# Reading a nanobody interface with peptidyl-prolyl cis-trans isomerase

The target, peptidyl-prolyl cis-trans isomerase: MSQARSGNTVRIHYTGRLADGTVFDSSDGKAPLEFTLGESQVIPGFEEAVTGMEPGQESTVTIPSDRAYGAHKSELVFDVPRAQFPEDLDPQVGQQLQMTNGDQTAVVTVAEVQDGSVKLDANHPLAGKDLTFDIALVEVS

The starting nanobody, numbered sequentially along its chain: QLQLVESGGGLVQAGGSMRLSCAASRNIFFRSMGWHRQAPGKQRELVAKIEDGDIDYADSVKGRFTISRDNTKNTVYLQMNSLKVEDTAVYYCAAESYLGRRIYWGQGTQVTVSS

Predicted structure:
């Protein structure tokens, strides 16, 4: 049984979690994920974790955010007065809202709700998140 | 088994409004959630999606339809206003995973707009 190397096609089972336990992807209940190493078909940190594994091996790896979906940018977090919200909108933490500024449309996530203001976050949803993967290598070909 | 379950479809008069909901049966944070539709005799087409924090609408629904998502409930919504007869279709919920890029489809819900 050869170790997984660049150019090999691998079949793997995995579960991806955030630090708070949120699952963001899993092969549970599905066929193994298949991809070819060295072809940038998955994020680089995941490819690096799989490279060198042998069939039947299991591994848990944490990929830091700078090798995943990038850093969380504080300049993309901002407060909006409640008066700017429609009267019938009651923002809740975790909701994604569409905001329009001229011709530009952006999606923001409600990060915090206060009496006179709402804190909004315009970052990519996984920005600043370390990704933890439980990996089981099934096959190398 | 992960399932996407649509609700809210039915019959509505032209000019009316309708809201569709779709919930995932498992708590997975998807890269993308959204709506496609298929009218009789036509190909399935994108209506609206939220993907990686961006929103995309079909030109035919811009200004009339609004997509929103509640990440704590793993649910996506489609608010459909100023409905037209040509909006008549089966509406399908779709979600895409981050790493595996697997696309999950709901069974669809019929929306019928009468004149």
């Amino acid at each position: 049984m050869s170790q997984a190397r660049s150019g090999n096609t691998v079949r793997i089972h995995y579960t991806g979690r955030l630090a708070d336990g949120t699952v963001f992807d899993s092969s549970d209940g599905k066929a193994p994920l298949e991809f070819t190493l060295g072809e940038s078909q998955v994020i680089p940190g995941f490819e690096e974790a799989v490279t060198g594994m042998e069939p039947g091996q299991e591994s848990t790896v944490t990929i830091p955010s700078d090798r995943a979906y990038g850093a969380h940018k504080s300049e993309l977090v901002f407060d909006v007065p409640r008066a700017q919200f429609p009267e019938d909108l009651d923002p809740q933490v975790g909701q994604q809202l569409q905001m329009t500024n001229g011709d530009q449309t952006a999606v923001v996530t409600v990060a915090e709700v206060q009496d006179g203001s709402v804190k909004l976050d315009a970052n990519h949803p996984l920005a600043g998140k370390d990704l933890t993967f439980d990996i089981a290598l099934v096959e190398v070909s | 088994q992960l399932q996407l379950v649509e609700s809210g479809g039915g019959l509505v008069q032209a000019g009316g409004s309708m809201r569709l909901s779709c919930a995932a049966s498992r708590n997975i944070f998807f890269r993308s959630m959204g709506w496609h539709r298929q009218a009789p005799g036509k190909q399935r087409e994108l209506v609206a999606k939220i993907e990686d924090g961006d929103i995309d609408y079909a030109d035919s629904v811009k200004g009339r339809f609004t997509i929103s998502r509640d990440n704590t409930k793993n649910t996506v919504y489609l608010q459909m206003n100023s409905l037209k007869v040509e909006d008549t279709a089966v509406y399908y919920c779709a979600a895409e995973s981050y790493l595996g890029r697997r696309i999950y489809w709901g069974q669809g819900t019929q929306v019928t707009v009468s004149s």

Every structure and binding outcome here is a computed prediction, with no experimental measurement behind it.

## Across the three binding loops

Does tyrosine in place of the binder's Phe29, with aspartate in place of Glu96, damage the interface? Yes, predicted binding suffers greatly. In CDR1, Phe29 rests against target Phe24, Pro125 and Leu126, while Glu96 in CDR3 has no lasting contact. The variant cannot be placed reliably, so the cause is unclear. The start remains the reference, the best design so far, on which the next step builds.

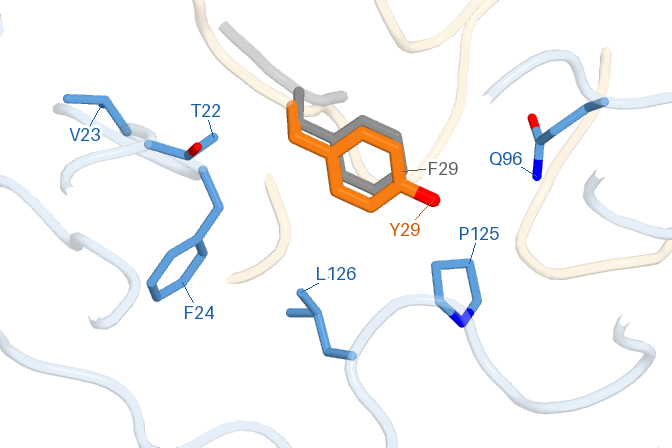
Tyrosine (orange) in place of Phe29 (gray), with target residues including Phe24, Pro125 and Leu126 in blue. In every panel, a dashed line is a polar contact in that particular model; only those that persist from model to model count as bonds in the text.

Would you keep or drop threonine in place of Asp54 with tyrosine in place of Arg102? Keep them; predicted binding improves, and both enter the reference. Position 54 in CDR2 only grazes target Val107 either way. In CDR3, Arg102 lay against target Lys30 and hydrogen-bonded to the backbone of Ala31 and Pro32. Tyrosine bonds to the backbone of Ala31 and Leu33 and adds packing against Tyr14 and Ser27. Its broad ring plausibly helps, although this step does not separate the substitutions.

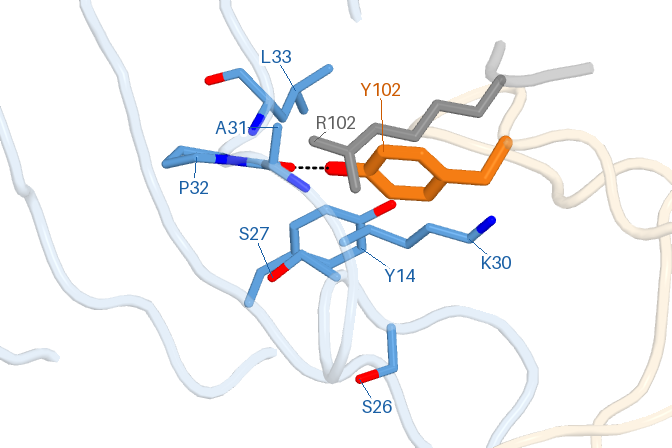
Tyrosine in place of Arg102, with target Tyr14, Ser27, Lys30, Ala31 and Leu33.

Would you expect tyrosine in place of Asn27, tryptophan in place of Ile28 and tyrosine in place of Gly53 to loosen the hold? No, the modelled hold tightens, and all three carry forward. Trp28 extends its position's contact from target Val23 and Phe24 to Asp25 and Ser26, and bonds to the Phe24 backbone. Where glycine offered little, Tyr53 meets target Asn123 and His124 and bonds to the latter's backbone. Position 27 stays marginal, so the gain probably comes from the other new rings.

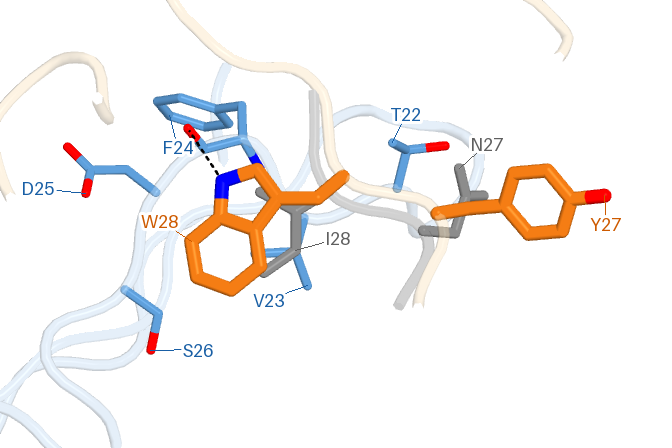
Tryptophan in place of Ile28 and tyrosine in place of Asn27, with target Thr22 through Ser26.

With arginine in place of Phe29 and glycine in place of Tyr53, is the binder stronger or weaker? Weaker, by prediction, so the reference stands. Arg29 keeps the backbone bond to target Val23 but leaves Pro125 and Leu126, nonpolar partners ill suited to a charge. Gly53 gives up target Asn123 and His124, and the binder's Trp28 loses contacts too. Either substitution could be responsible.

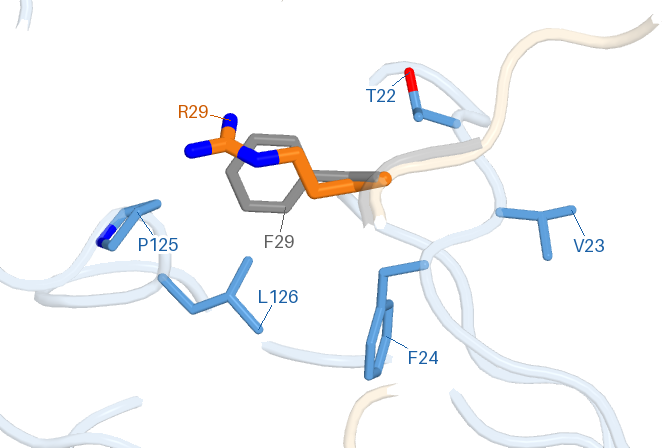
Arginine in place of Phe29, with target Val23, Phe24, Pro125 and Leu126.

## The CDR3 tip and the hydrophobic pocket

What is the predicted effect of glycine in place of Leu99 with valine in place of Ile103? Negative, and neither is kept. Leu99 sits among target Tyr14, Leu33, Val42, Phe46 and Phe133, whereas glycine retains only the backbone bond to Asp25. Val103 preserves its position's backbone bond to target Lys30, making the emptied pocket the likelier cause.

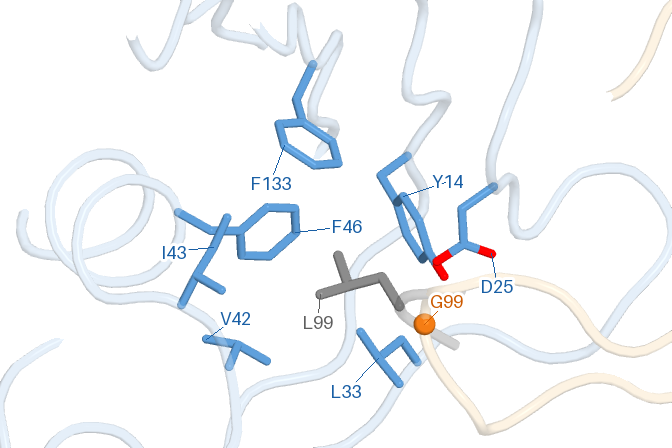
Glycine in place of Leu99, with target Tyr14, Leu33, Val42, Phe46 and Phe133.

Is proline in place of Leu99, with arginine in place of Tyr102, affinity-enhancing, affinity-reducing or neutral? Sharply affinity-reducing in the prediction, and both are dropped. No dependable bound arrangement emerges. Proline restricts the backbone and lacks an amide hydrogen, which might disrupt the bond to target Asp25, while arginine may forfeit the tyrosine's packing.

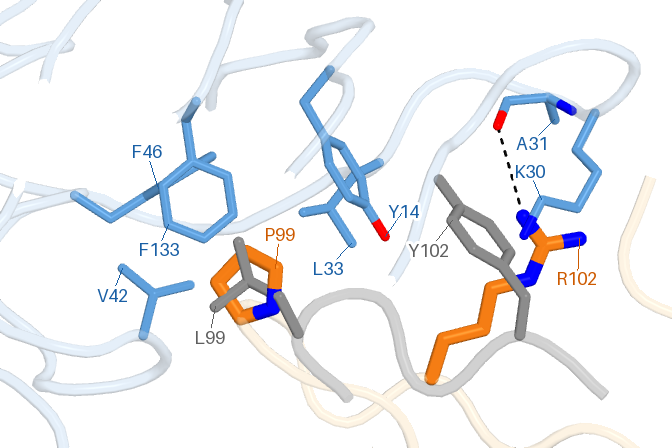
Proline in place of Leu99 and arginine in place of Tyr102, with target Tyr14, Lys30, Leu33 and Phe46.

Can you tell whether phenylalanine in place of Tyr57, with tyrosine in place of Leu99, harms the interface? Yes, binding is predicted to suffer, leaving the reference unchanged. Phe57 in CDR2 lacks the hydroxyl and loses the hydrogen bond to target Gln98. Tyr99 keeps target Phe133 but trades leucine's other packing partners for Phe24 and Ile43, suggesting that a longer, polar-tipped ring fits the pocket less well.

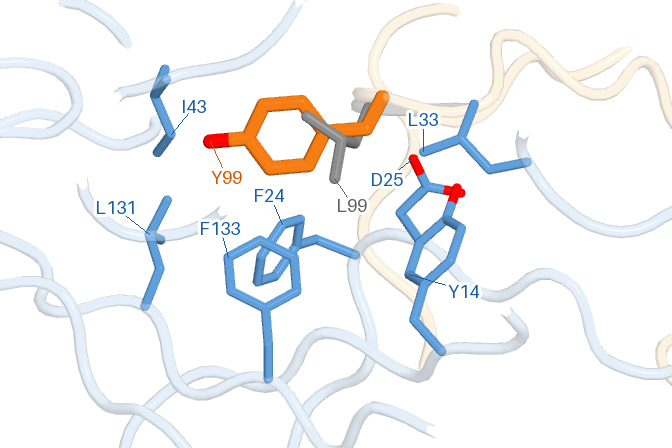
Tyrosine in place of Leu99, with target Tyr14, Phe24, Ile43 and Phe133.

Would you keep or drop histidine in place of Ile55, arginine in place of Ser97 and tyrosine in place of Leu99? Drop them; computed binding falls steeply. In the reference, Ile55 leans on target Gln98 and Val107, and the small Ser97 hydrogen-bonds to target Asp25. Extra bulk at 97 and 99 might crowd CDR3, but the modelled complex is too uncertain to show this.

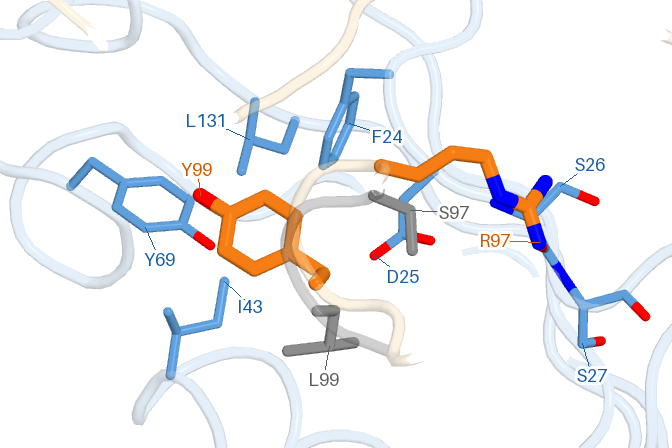
Tyrosine in place of Leu99 and arginine in place of Ser97, overlaid on the reference pose, with target Phe24, Asp25 and Ile43.

## Around target Phe24 and Asp25

Would leucine in place of Tyr53, threonine in place of Tyr98 and phenylalanine in place of Tyr102 loosen the hold? Yes, the predicted hold loosens, and none is retained. Leu53 still meets target Asn123 and His124 but loses the hydrogen bond. The shorter Thr98 keeps target Phe24 and Tyr69 without reaching His124 or Leu126. Phe102 loses the bonds to target Ala31 and Leu33. Any of these losses could contribute.

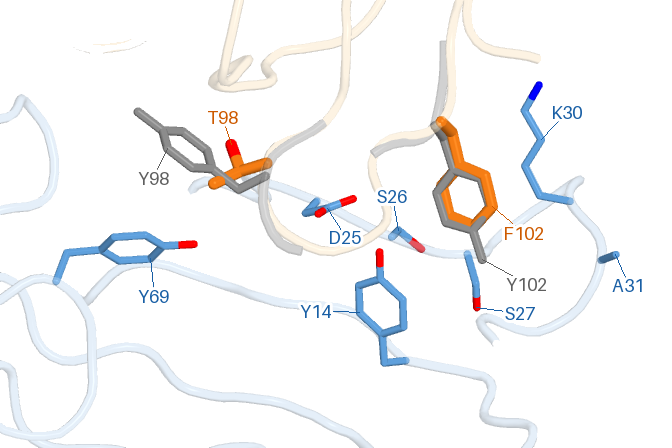
Phenylalanine in place of Tyr102 and threonine in place of Tyr98, with target Tyr14, Asp25, Lys30 and Tyr69.

Given glutamate in place of Trp28, arginine in place of Ser97 and phenylalanine in place of Tyr102, would you call the binder stronger or weaker? Much weaker, as modelled, so the reference stays. Glutamate could bring a negative charge near target Asp25, and phenylalanine removes a bonding hydroxyl. Without a trustworthy pose, these remain guesses.

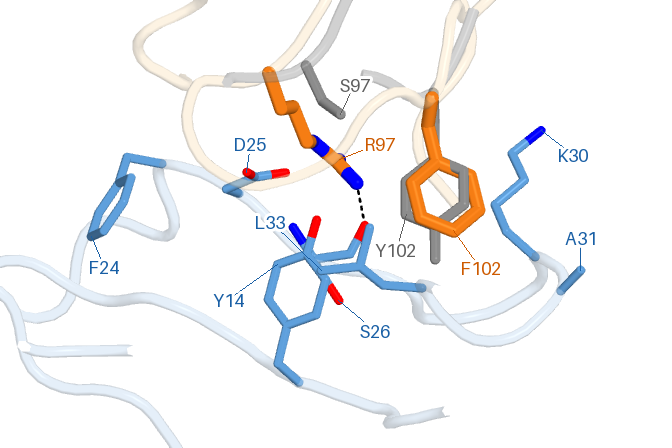
Phenylalanine in place of Tyr102 and arginine in place of Ser97, with target Asp25, Lys30, Ala31 and Leu33.

What, briefly, is the effect of phenylalanine in place of Tyr98 alone? Strongly negative for predicted binding, so tyrosine stays. Phe98 keeps target Leu126 and the backbone bond to Asp25, but loses Phe24, Tyr69 and His124. The binder's Trp28 and Ile103 also lose hydrogen bonds, although its Ile50 gains target Val107. Removing the hydroxyl seems to change how the ring and surrounding loops settle.

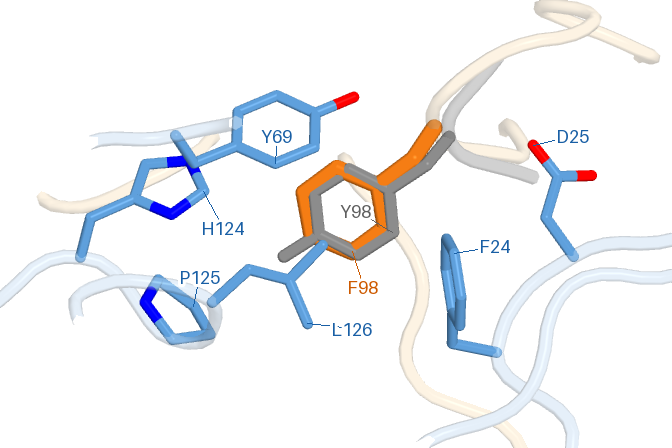
Phenylalanine in place of Tyr98, with target Phe24, Tyr69, His124 and Leu126.

How would you classify leucine in place of Tyr98: affinity-enhancing, affinity-reducing or neutral? Affinity-reducing, by computation, and it is set aside. Leucine holds target Phe24 and Tyr69 but misses His124 and Leu126, and the binder's Asp52 also releases His124. Of the residues tried here, only tyrosine spans both sides of this patch, which may be its advantage. The contacts do not clearly explain why phenylalanine costs more than leucine.

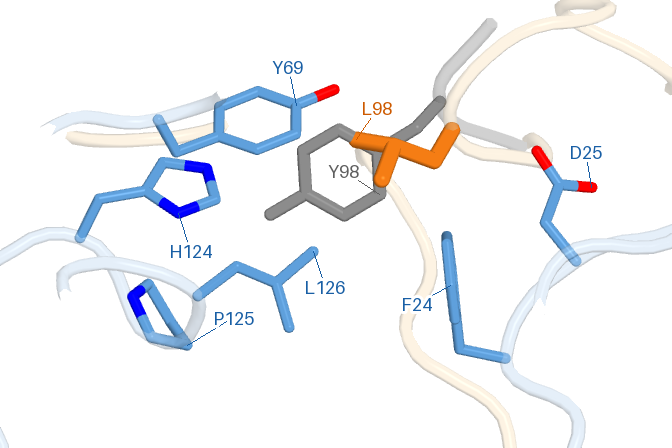
Leucine in place of Tyr98, with target Phe24, Tyr69, His124 and Leu126.

Do glutamine in place of Trp28, phenylalanine in place of Leu99 and phenylalanine in place of Tyr102 damage the interface? Yes, binding is expected to suffer, and none carries forward. Gln28 loses target Ser26 and the bond to Phe24, while Phe102 cannot make tyrosine's hydrogen bonds. Phe99 keeps all of leucine's partners and adds target Asp25 and Ile43 to its packing, yet this wider contact does not rescue the combination.

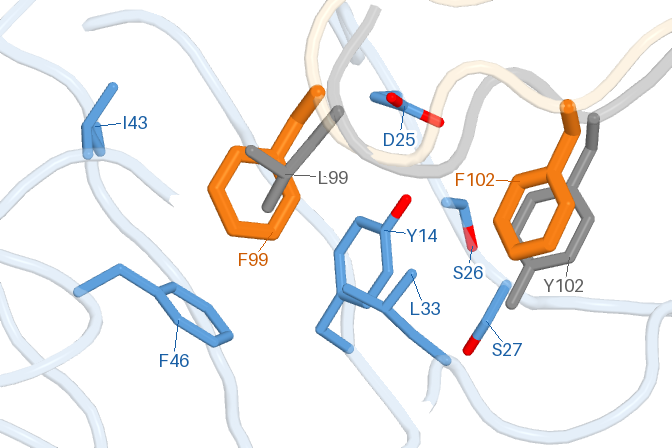
Phenylalanine in place of both Leu99 and Tyr102, with target Tyr14, Leu33, Ile43 and Phe46.

## From target Thr22 to the Lys30 loop

Would you keep or drop asparagine in place of Tyr27? Keep it; predicted binding improves, and this variant becomes the reference. Tyrosine only brushed target Thr22 and Val23. The compact amide nestles against Thr22 and hydrogen-bonds to it, while its backbone pairs with Val23. This apparently outweighs the binder's Trp28 losing target Phe24 and Asp25. Asparagine made little contact here in step three's parent design, so its fit probably depends on the surrounding residues.

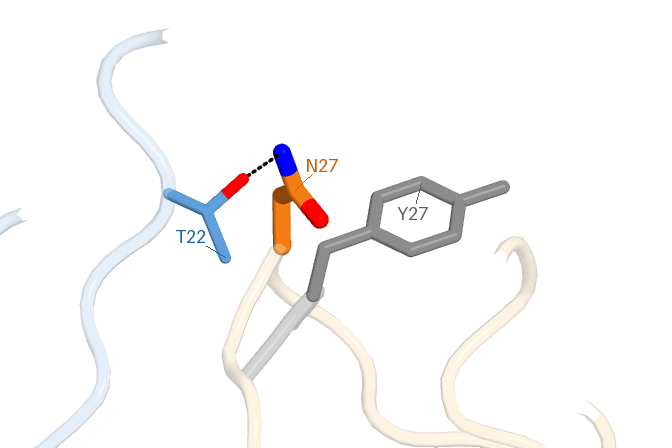
Asparagine in place of Tyr27, with target Thr22.

Would you expect asparagine in place of Ser97, with phenylalanine in place of Tyr102, to loosen the hold? Yes, the modelled hold loosens greatly, and both are discarded. Asn97 still bonds to target Asp25 and adds a bond to the Ser26 backbone. However, Phe102 loses the bonds to target Ala31 and Leu33, and the binder's Gly100 loses its bond to Asp25. These mixed changes do not fully explain so large a drop.

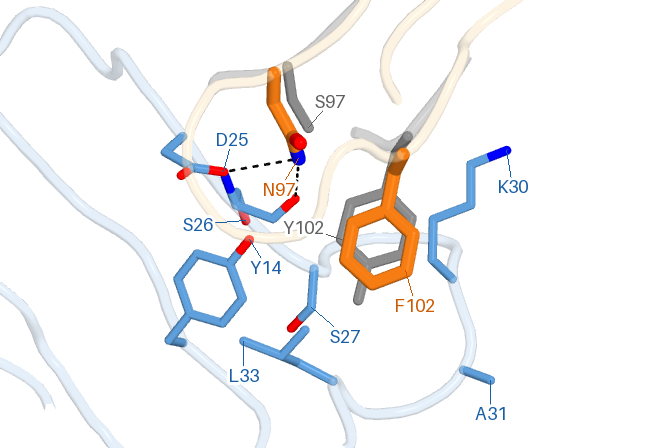
Phenylalanine in place of Tyr102 and asparagine in place of Ser97, with target Asp25, Ser26, Ala31 and Leu33.

Does glutamate in place of Tyr102 make a stronger or weaker binder? Far weaker, by prediction, so tyrosine remains. Despite its opposite charge, glutamate merely skims target Lys30, and the ring's packing and hydrogen bonds vanish. The binder's Asn27 also loses target Thr22 and Val23. This site appears to prefer a ring with a hydrogen-bond donor at its tip.

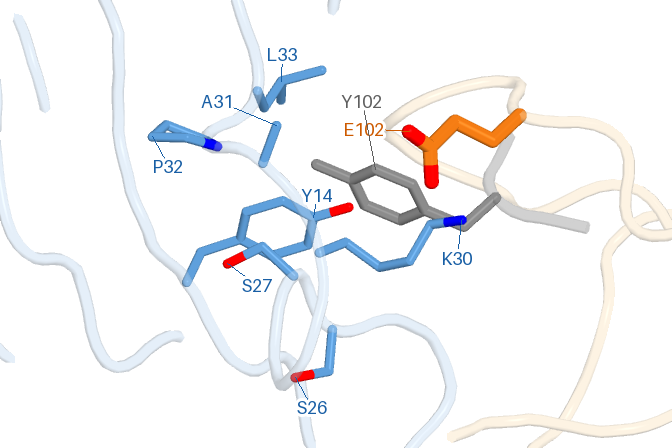
Glutamate in place of Tyr102, with target Tyr14, Lys30, Ala31 and Leu33.

## The whole interface

The best design overall carries tryptophan in place of Ile28, tyrosine in place of Gly53, threonine in place of Asp54 and tyrosine in place of Arg102. Its predicted binding is far better than the start's, with moderate confidence in the modelled interface.

Its sequence: QLQLVESGGGLVQAGGSMRLSCAASRNWFFRSMGWHRQAPGKQRELVAKIEDYTIDYADSVKGRFTISRDNTKNTVYLQMNSLKVEDTAVYYCAAESYLGRYIYWGQGTQVTVSS

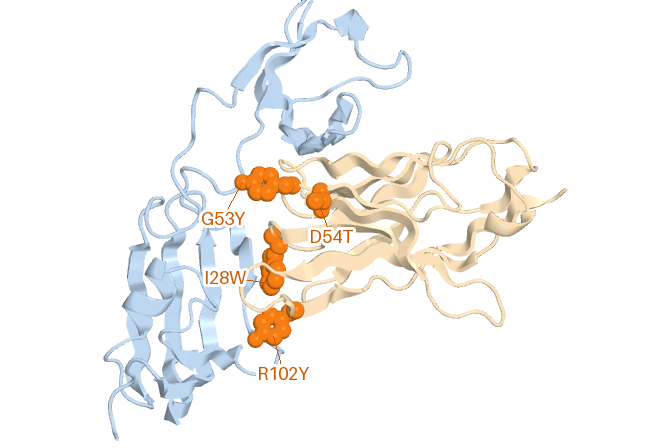
The final complex, with the target pale blue, the binder pale orange and side chains that differ from the start as orange spheres.

The predictions favor a binder anchored through CDR3. Single substitutions support Tyr98, which spans target Phe24, Tyr69, His124 and Leu126, and Tyr102, which lies along the target's Lys30 loop and bonds to its backbone. Combined substitutions suggest leucine at 99 for the hydrophobic pocket and a small, polar serine at 97 beside target Asp25.

In CDR1, they favor a compact amide at 27 against target Thr22. On evidence from combinations, they also favor aromatic Trp28 and Phe29, along with Tyr53 in CDR2 against target His124. The binder's framework adds backbone pairing, from Arg69 and Asn71 to target Gln96 and Gly94.

The predictions advise against replacing either CDR3 tyrosine, even with phenylalanine. More tentatively, they disfavor glycine, proline or aromatic rings at 99, larger residues at 97, and charges at 28 or 29.